# A nanobody against a GntR family transcriptional regulator

Our target is a GntR family transcriptional regulator from Cloacimonadota bacterium.

Target sequence: MKFNDNIPIYLQIKEEIENAIITSSLKEEEAIPSIRTLAQQYRLNPQTVSNAISELLNQGVLFKKRGIGMFVEKGAQTRLTKAKRKKFLEIDLQACIEKSKSLGLTKTELIKTIEANYPVGGE

Starting nanobody, numbered sequentially along the chain: QVQLVESGGGLVQAGDSLRLSCAASGRGINHADMGWFRQAPGKERERVASITSIGGIIDYADSVKGRFTISRDNAKRTLYLQMNTLKPEDTAVYYCAADFLGVREYWGQGTQVTVSS

This is the structural model for those sequences.
């Protein structure tokens, strides 16, 4: 996935960490890579990664064990999933629906597209 | 539970081209860094090419630079390796790998590429 030029890079890193937690690729109470490691891995300024980590710490998604590292907080997956689902349904999806209406897409066309994209999970 | 399945291997002559595909499945797979590795008989596995999920950062081994091209299609959940100007030294089993933030790593079973003189 390429960086989106319209969104600050630190927010894209933050979202990637959040997605890893939501999908359980990064488990609760598990250590995350250091700021230096993540910055090297993605060829970013460490300050950019630090900004993303600071927000996750402030939001209680991560916690720091001094001298050891940073870890995923208990309950973070559930809280993030719930918050992300709410935001998606109330904001992101509503914006997509309004755009679809302005383009003349019908309800039937939208439903057909949704069904086509949920063939495995839709069972 | 990530699954990776390579395809497109085979027997070709030196100078030929071949395209490898890796069909990827699993929750969050589009957020993984991905790569191609290869292992020739009696040798250690080596990185051939990689692409990160964030930023699309691409790296190649020096031995394949300019000849091989890695790409990914997140809509199809597929990683590709276009291999041009193949040499006998490229003969190996090629593996697809997925890596989440450097913490969790998954591997395919591999596909054989054989380049004859």
């Amino acid at each position: 996935m390429k960086f989106n030029d319209n969104i600050p890079i630190y927010l894209q890193i933050k979202e990637e960490i959040e997605n890893a937690i939501i999908t359980s690729s990064l488990k609760e109470e598990e250590a995350i890579p250091s700021i230096r490691t993540l910055a090297q891995q993605y060829r970013l300024n460490p300050q950019t990664v630090s900004n993303a980590i600071s927000e996750l710490l402030n939001q209680g998604v991560l916690f720091k064990k001094r001298g050891i590292g940073m870890f995923v907080e208990k309950g973070a997956q559930t809280r993030l999933t719930k918050a992300k689902r709410k935001k998606f349904l109330e904001i992101d999806l509503q914006a997509c629906i309004e755009k679809s209406k302005s383009l003349g897409l019908t309800k039937t066309e939208l439903i057909k597209t949704i069904e086509a994209n949920y063939p495995v999970g839709g069972e | 539970q990530v699954q990776l399945v390579e395809s497109g291997g085979g027997l070709v002559q030196a100078g030929d081209s071949l395209r490898l595909s890796c069909a990827a499945s699993g929750r969050g797979i589009n957020h993984a860094d991905m790569g191609w590795f290869r292992q020739a008989p009696g040798k250690e596995r080596e990185r051939v090419a990689s692409i990160t999920s964030i930023g699309g950062i691409i790296d190649y081994a020096d031995s394949v630079k300019g000849r091989f091209t890695i790409s990914r299609d997140n809509a199809k959940r597929t990683l590709y390796l276009q291999m041009n100007t193949l040499k006998p030294e490229d003969t190996a089993v090629y593996y697809c790998a997925a890596d989440f933030l450097g913490v969790r790593e998954y591997w395919g079973q591999g596909t054989q590429v054989t380049v004859s003189s």

Every structure and effect here is a computed prediction, with no experimental confirmation.

## CDR1 and CDR2

We begin with G28T and G56M in the binder, and predicted engagement falls far below that of the starting design, our current lead. G28 only grazes target T23, while G56 makes a backbone hydrogen bond with target M1. The candidate has no reliable pose, so we cannot tell which mutation matters.

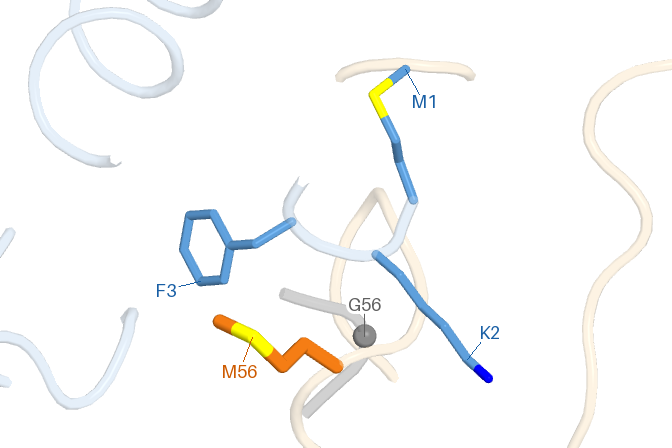
G56M is overlaid on the earlier pose near target M1, K2 and F3, with the old side chain gray, the new orange and target residues blue. Only one of the repeated predictions is pictured each time, with dashes for its possible hydrogen bonds; only those that persist from model to model count as bonds in the text.

D33E in the binder is expected to lower affinity sharply. D33 hydrogen-bonds to target Q41 and Y42 and rests against Y42, whereas the glutamate form finds no convincing pose. The charge is unchanged, so the extra length is the likely problem.

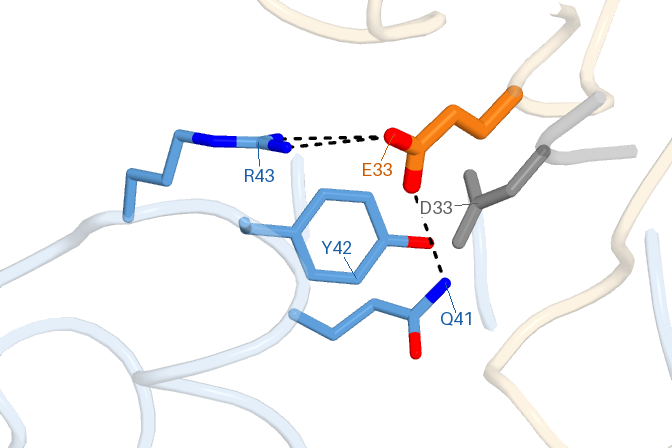
D33E is shown with target Q41, Y42 and R43.

Against the target, the G55R form is predicted to outperform the current lead. The glycine only brushes target M1, K2 and F3. Arginine reaches the backbone of target Y42 and R43 and donates hydrogen bonds, which plausibly outweigh binder I54 losing contact with target F3. We carry G55R forward.

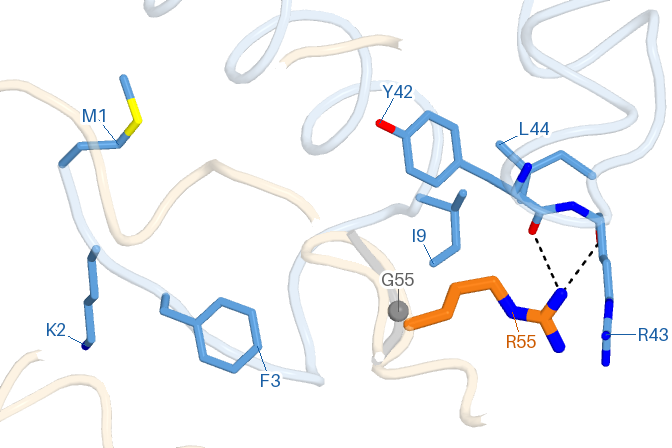
G55R is shown with target residues including F3, Y42 and R43.

With D33N and I57L, predicted engagement improves on the current lead. N33 keeps the hydrogen bond and packing with target Y42 but loses the bond to Q41. L57, like the isoleucine, lies against target Y42 and R43. Elsewhere, binder I54 gains target Q12 and binder L101 gains target L38, while contacts with target T23 and P33 lapse. We cannot divide the credit, and both mutations stay.

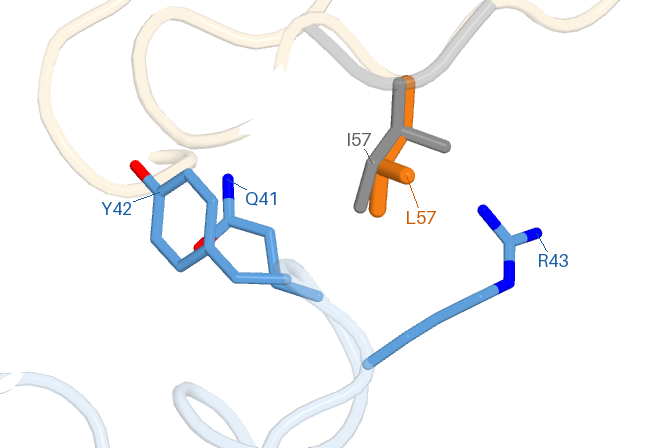
I57L is shown with target Q41, Y42 and R43.

## Around target R43, E16 and E30

L57R and R104H are expected to lower affinity. Position 57 trades its packing for a positive charge beside target R43, and binder R55 loses its backbone bonds. Binder R104 has a salt bridge to target E30 and a bond to the target's S25 backbone; histidine manages only a hydrogen bond and packing with E30. Either change could be responsible, and the current lead stands.

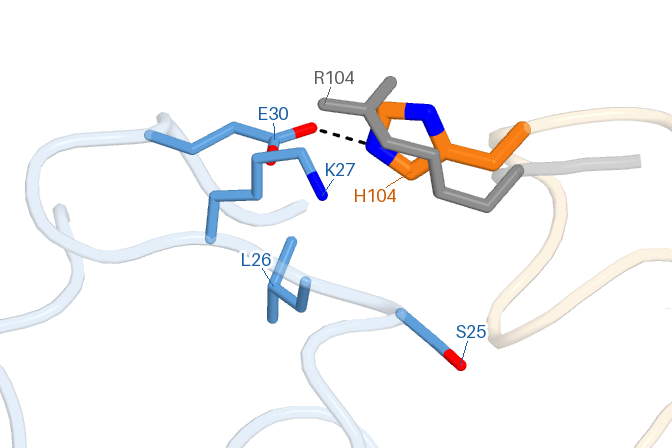
R104H is shown with target S25, L26, K27 and E30.

The S53D and R104T form is predicted to perform worse than the current lead. S53 hydrogen-bonds to target E16, whereas aspartate puts one negative charge beside another. T104 keeps the contacts with target S25 but cannot form the E30 salt bridge. Both changes plausibly cost us electrostatically.

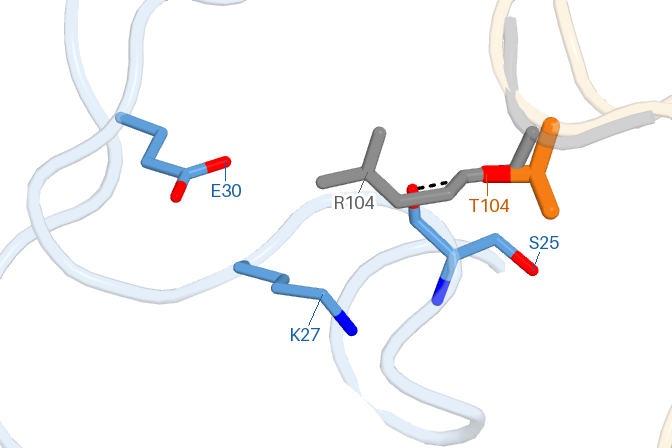
R104T is shown with target S25, K27 and E30.

## The target's C-terminus and Y42

With G26P, predicted engagement is comparable to the current lead. The glycine's backbone bond to target E123 disappears, as does binder S53's bond to target E16, but binder R27 gains a hydrogen bond and packing with target T23. These changes may offset each other, and we keep the glycine.

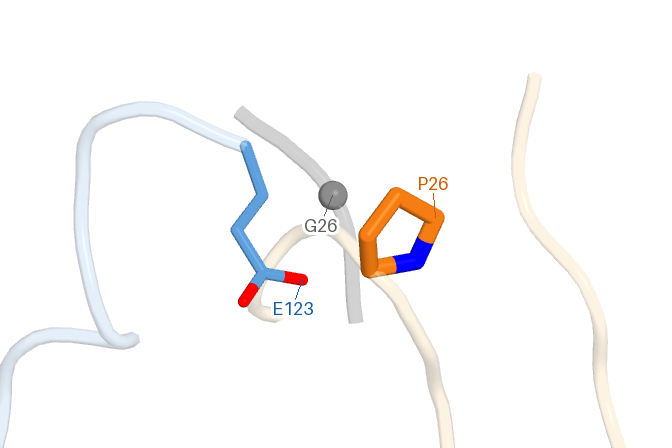
G26P is shown with target E123.

T52Q and G102N are expected to lower affinity greatly. Locally, little changes: position 52 still meets target Y42, and 102 still skims target Q41. However, binder L57 loses target Y42, and binder L101 loses target E16 and L38. Perhaps the larger side chains displace their neighbours.

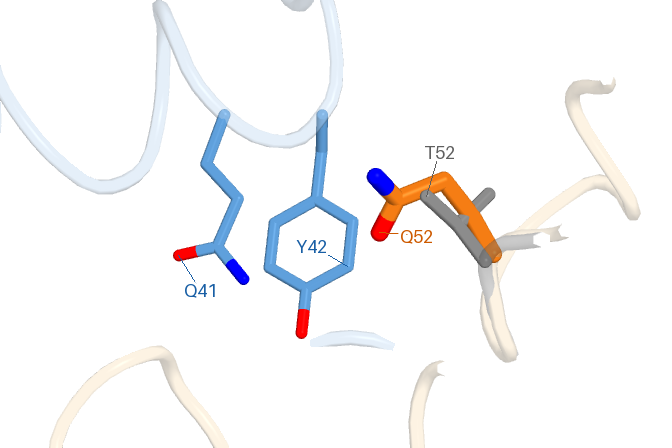
T52Q is shown with target Q41 and Y42.

## CDR3 and the target's helices

The N33W and L101Q form is predicted to perform far worse than the current lead, with no dependable pose. N33 bonds to target Y42, and L101 nestles among target E16, I17, A20 and L38. Tryptophan may be too bulky for the first site, and glutamine too polar for the second.

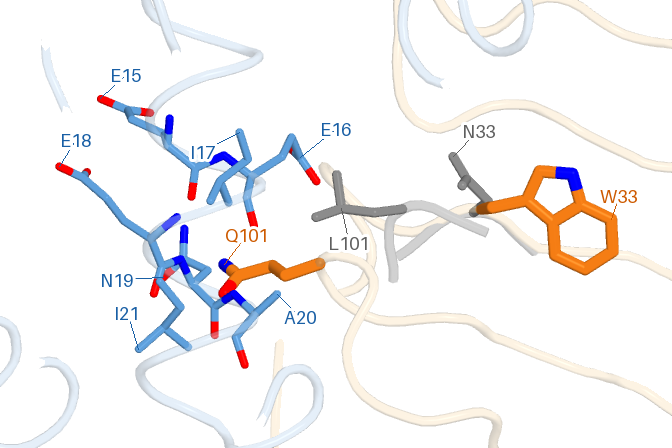
L101Q and N33W are overlaid on the earlier pose, with target residues including E16, I17 and A20.

With L101G and G102E, predicted engagement drops far below the current lead, again without a settled pose. Glycine removes the side chain that fills that largely nonpolar patch, while glutamate adds bulk and charge near target Q41. We cannot separate the two effects.

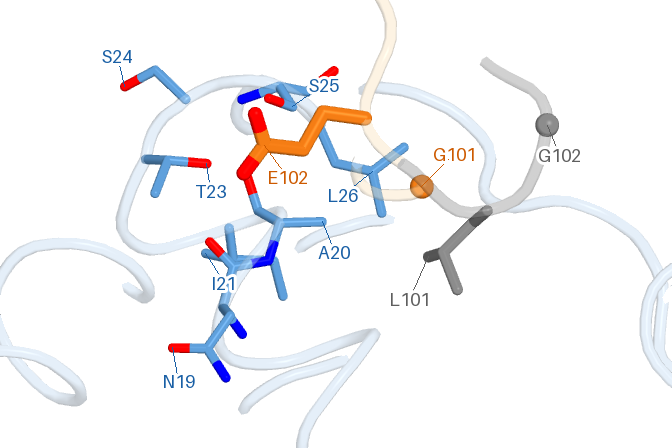
L101G and G102E are overlaid on the earlier pose, with target residues including A20, S25 and L26.

S53G and R104I are expected to lower affinity severely, and the candidate cannot be placed with confidence. Neither new side chain can supply the old polar contacts, serine's with target E16 or arginine's with target S25 and E30. That loss may explain the result.

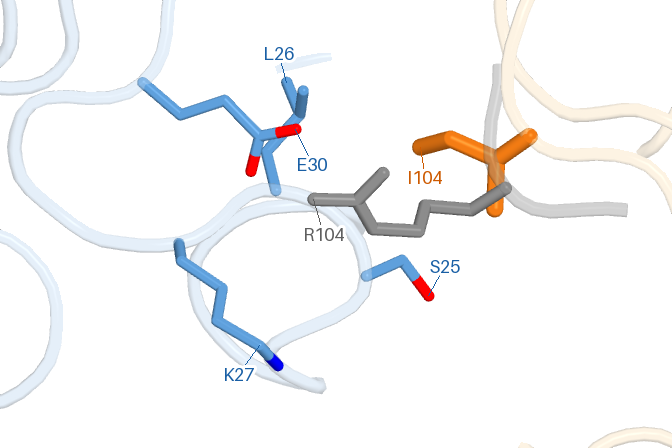
R104I is shown with target S25, L26, K27 and E30.

The N33R and R104S form is predicted to fare far worse than the current lead. R33 leans on target Q41 and gives up Y42. S104 holds target S25 but loses the E30 salt bridge, and binder L101 slips off target E16. As with threonine at 104, holding S25 seems insufficient, though N33R clouds the comparison.

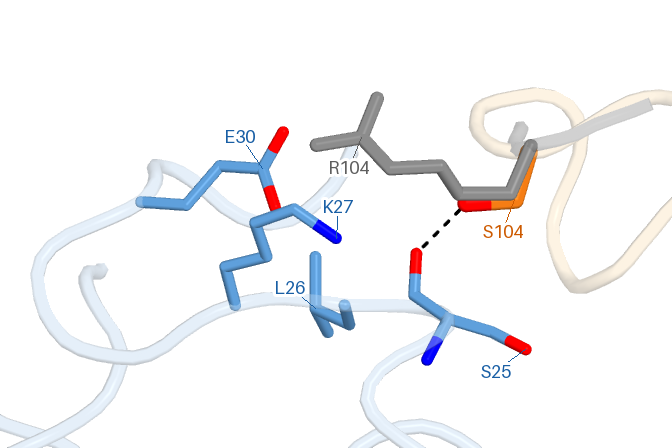
R104S is shown with target S25, L26, K27 and E30.

With I54Q and L101K, predicted engagement is greatly reduced, and no credible pose emerges. In the current lead, I54 sits against target Q12, I13, E16 and Y42, and L101 covers the neighbouring patch. Polar and charged replacements probably suit these surfaces poorly, since burying them means stripping away water.

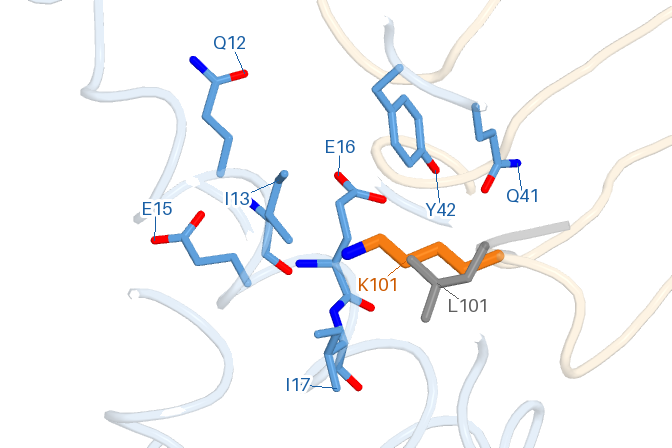
L101K is overlaid on the earlier pose, with target residues including E16, I17 and Y42.

## Around target Y42, L26 and T23

G26A and N33R are expected to lower affinity. A26 loses the bond to target E123, and R33 abandons target Y42, hardly reaching Q41. Binder T52 also loses Y42, and binder L101 loses target E16. Since proline at 26 is tolerated, the arginine is the likelier cause.

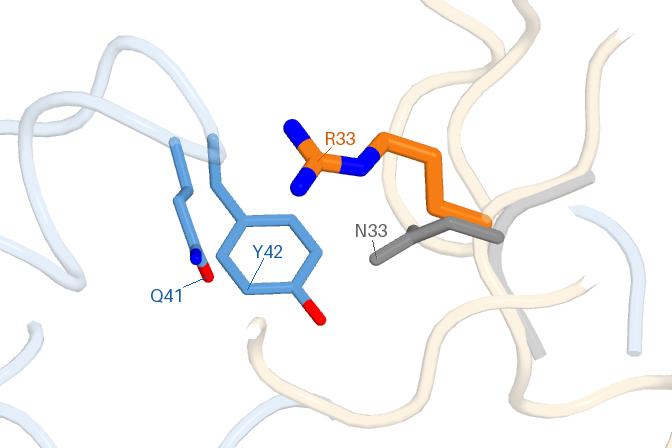
N33R is shown with target Q41 and Y42.

The V103P form is predicted to perform far worse than the current lead, with no trustworthy pose. Valine only lightly touches target S25, L26 and P33, so lost contacts explain little. Proline restricts the backbone and removes its amide hydrogen, which may distort CDR3.

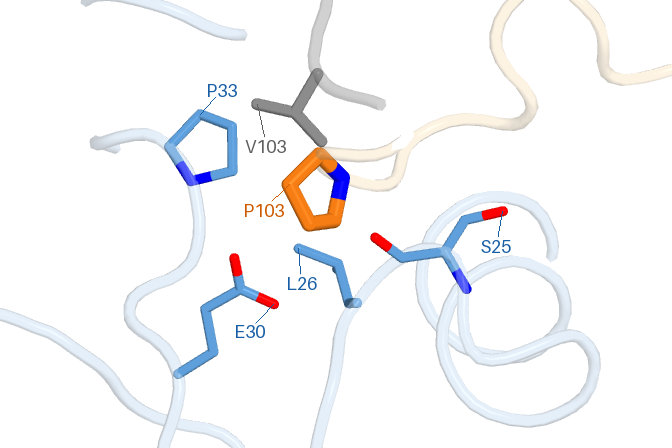
V103P is overlaid on the earlier pose near target S25, L26, E30 and P33.

With G28L and M34L, predicted engagement improves on the current lead. Where glycine grazes target T23, leucine lies across N19, I22 and T23. Position 34 has no steady contact before or after. Binder F100 gains target A20 and T23, and binder L101 gains target P33, although binder R104 stops packing against target S25. The added nonpolar coverage is a plausible cause, but M34L could help from within the fold. We carry both forward.

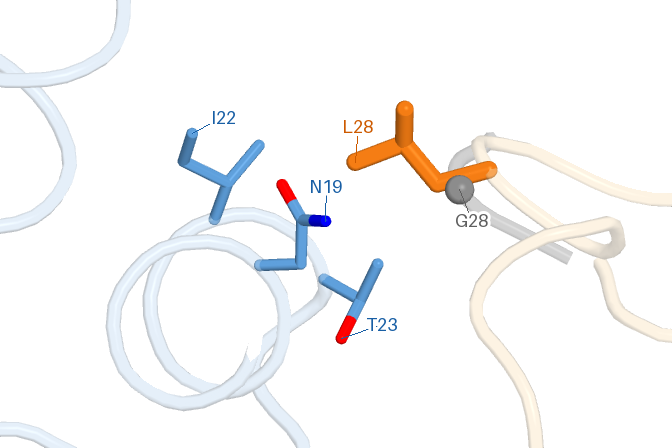
G28L is shown with target N19, I22 and T23.

S53R and L101I are expected to lower affinity substantially. R53 replaces serine's hydrogen bond with a salt bridge to target E16. Yet I101 keeps only target E16 and I17, losing A20, P33 and L38. Isoleucine branches closer to the backbone and may fit poorly, or the arginine may crowd the interface. The current lead stands.

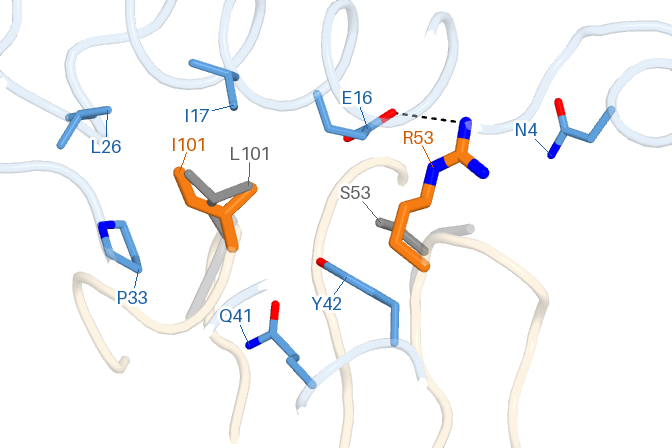
L101I and S53R are shown with target residues including E16, I17 and P33.

## What the target wants

The best design carries G28L, D33N, M34L, G55R and I57L. It is predicted to bind far better than the start, with moderate confidence in the modelled interface.

Its sequence is: QVQLVESGGGLVQAGDSLRLSCAASGRLINHANLGWFRQAPGKERERVASITSIRGLIDYADSVKGRFTISRDNAKRTLYLQMNTLKPEDTAVYYCAADFLGVREYWGQGTQVTVSS

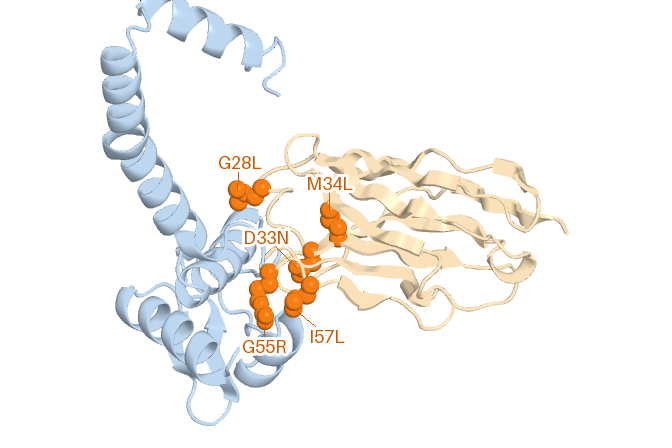
The final complex shows the target in pale blue and the binder in pale orange, with side chains that differ from the start as orange spheres.

The predictions favor nonpolar side chains along the target's helices: L28 over target N19, I22 and T23, I54 against target I13 and Y42, and L101 among target I17, A20 and L38. Binder L57 covers target Y42 and R43, while F100 and V103 extend the packing toward target S25 and L26.

They also favor compact hydrogen-bonding residues, with N33 facing target Y42, and H31 and S53 facing target E16. Arginine suits two binder positions: 55, reaching the backbone of target Y42 and R43, and 104, pairing with target E30.

The clearest things to avoid are extra length at binder position 33 and proline at 103. With less certainty, because these mutations come in pairs, the predictions also disfavor replacing S53, L101 or R104, enlarging T52 or G102, and placing like charges beside target E16 or R43.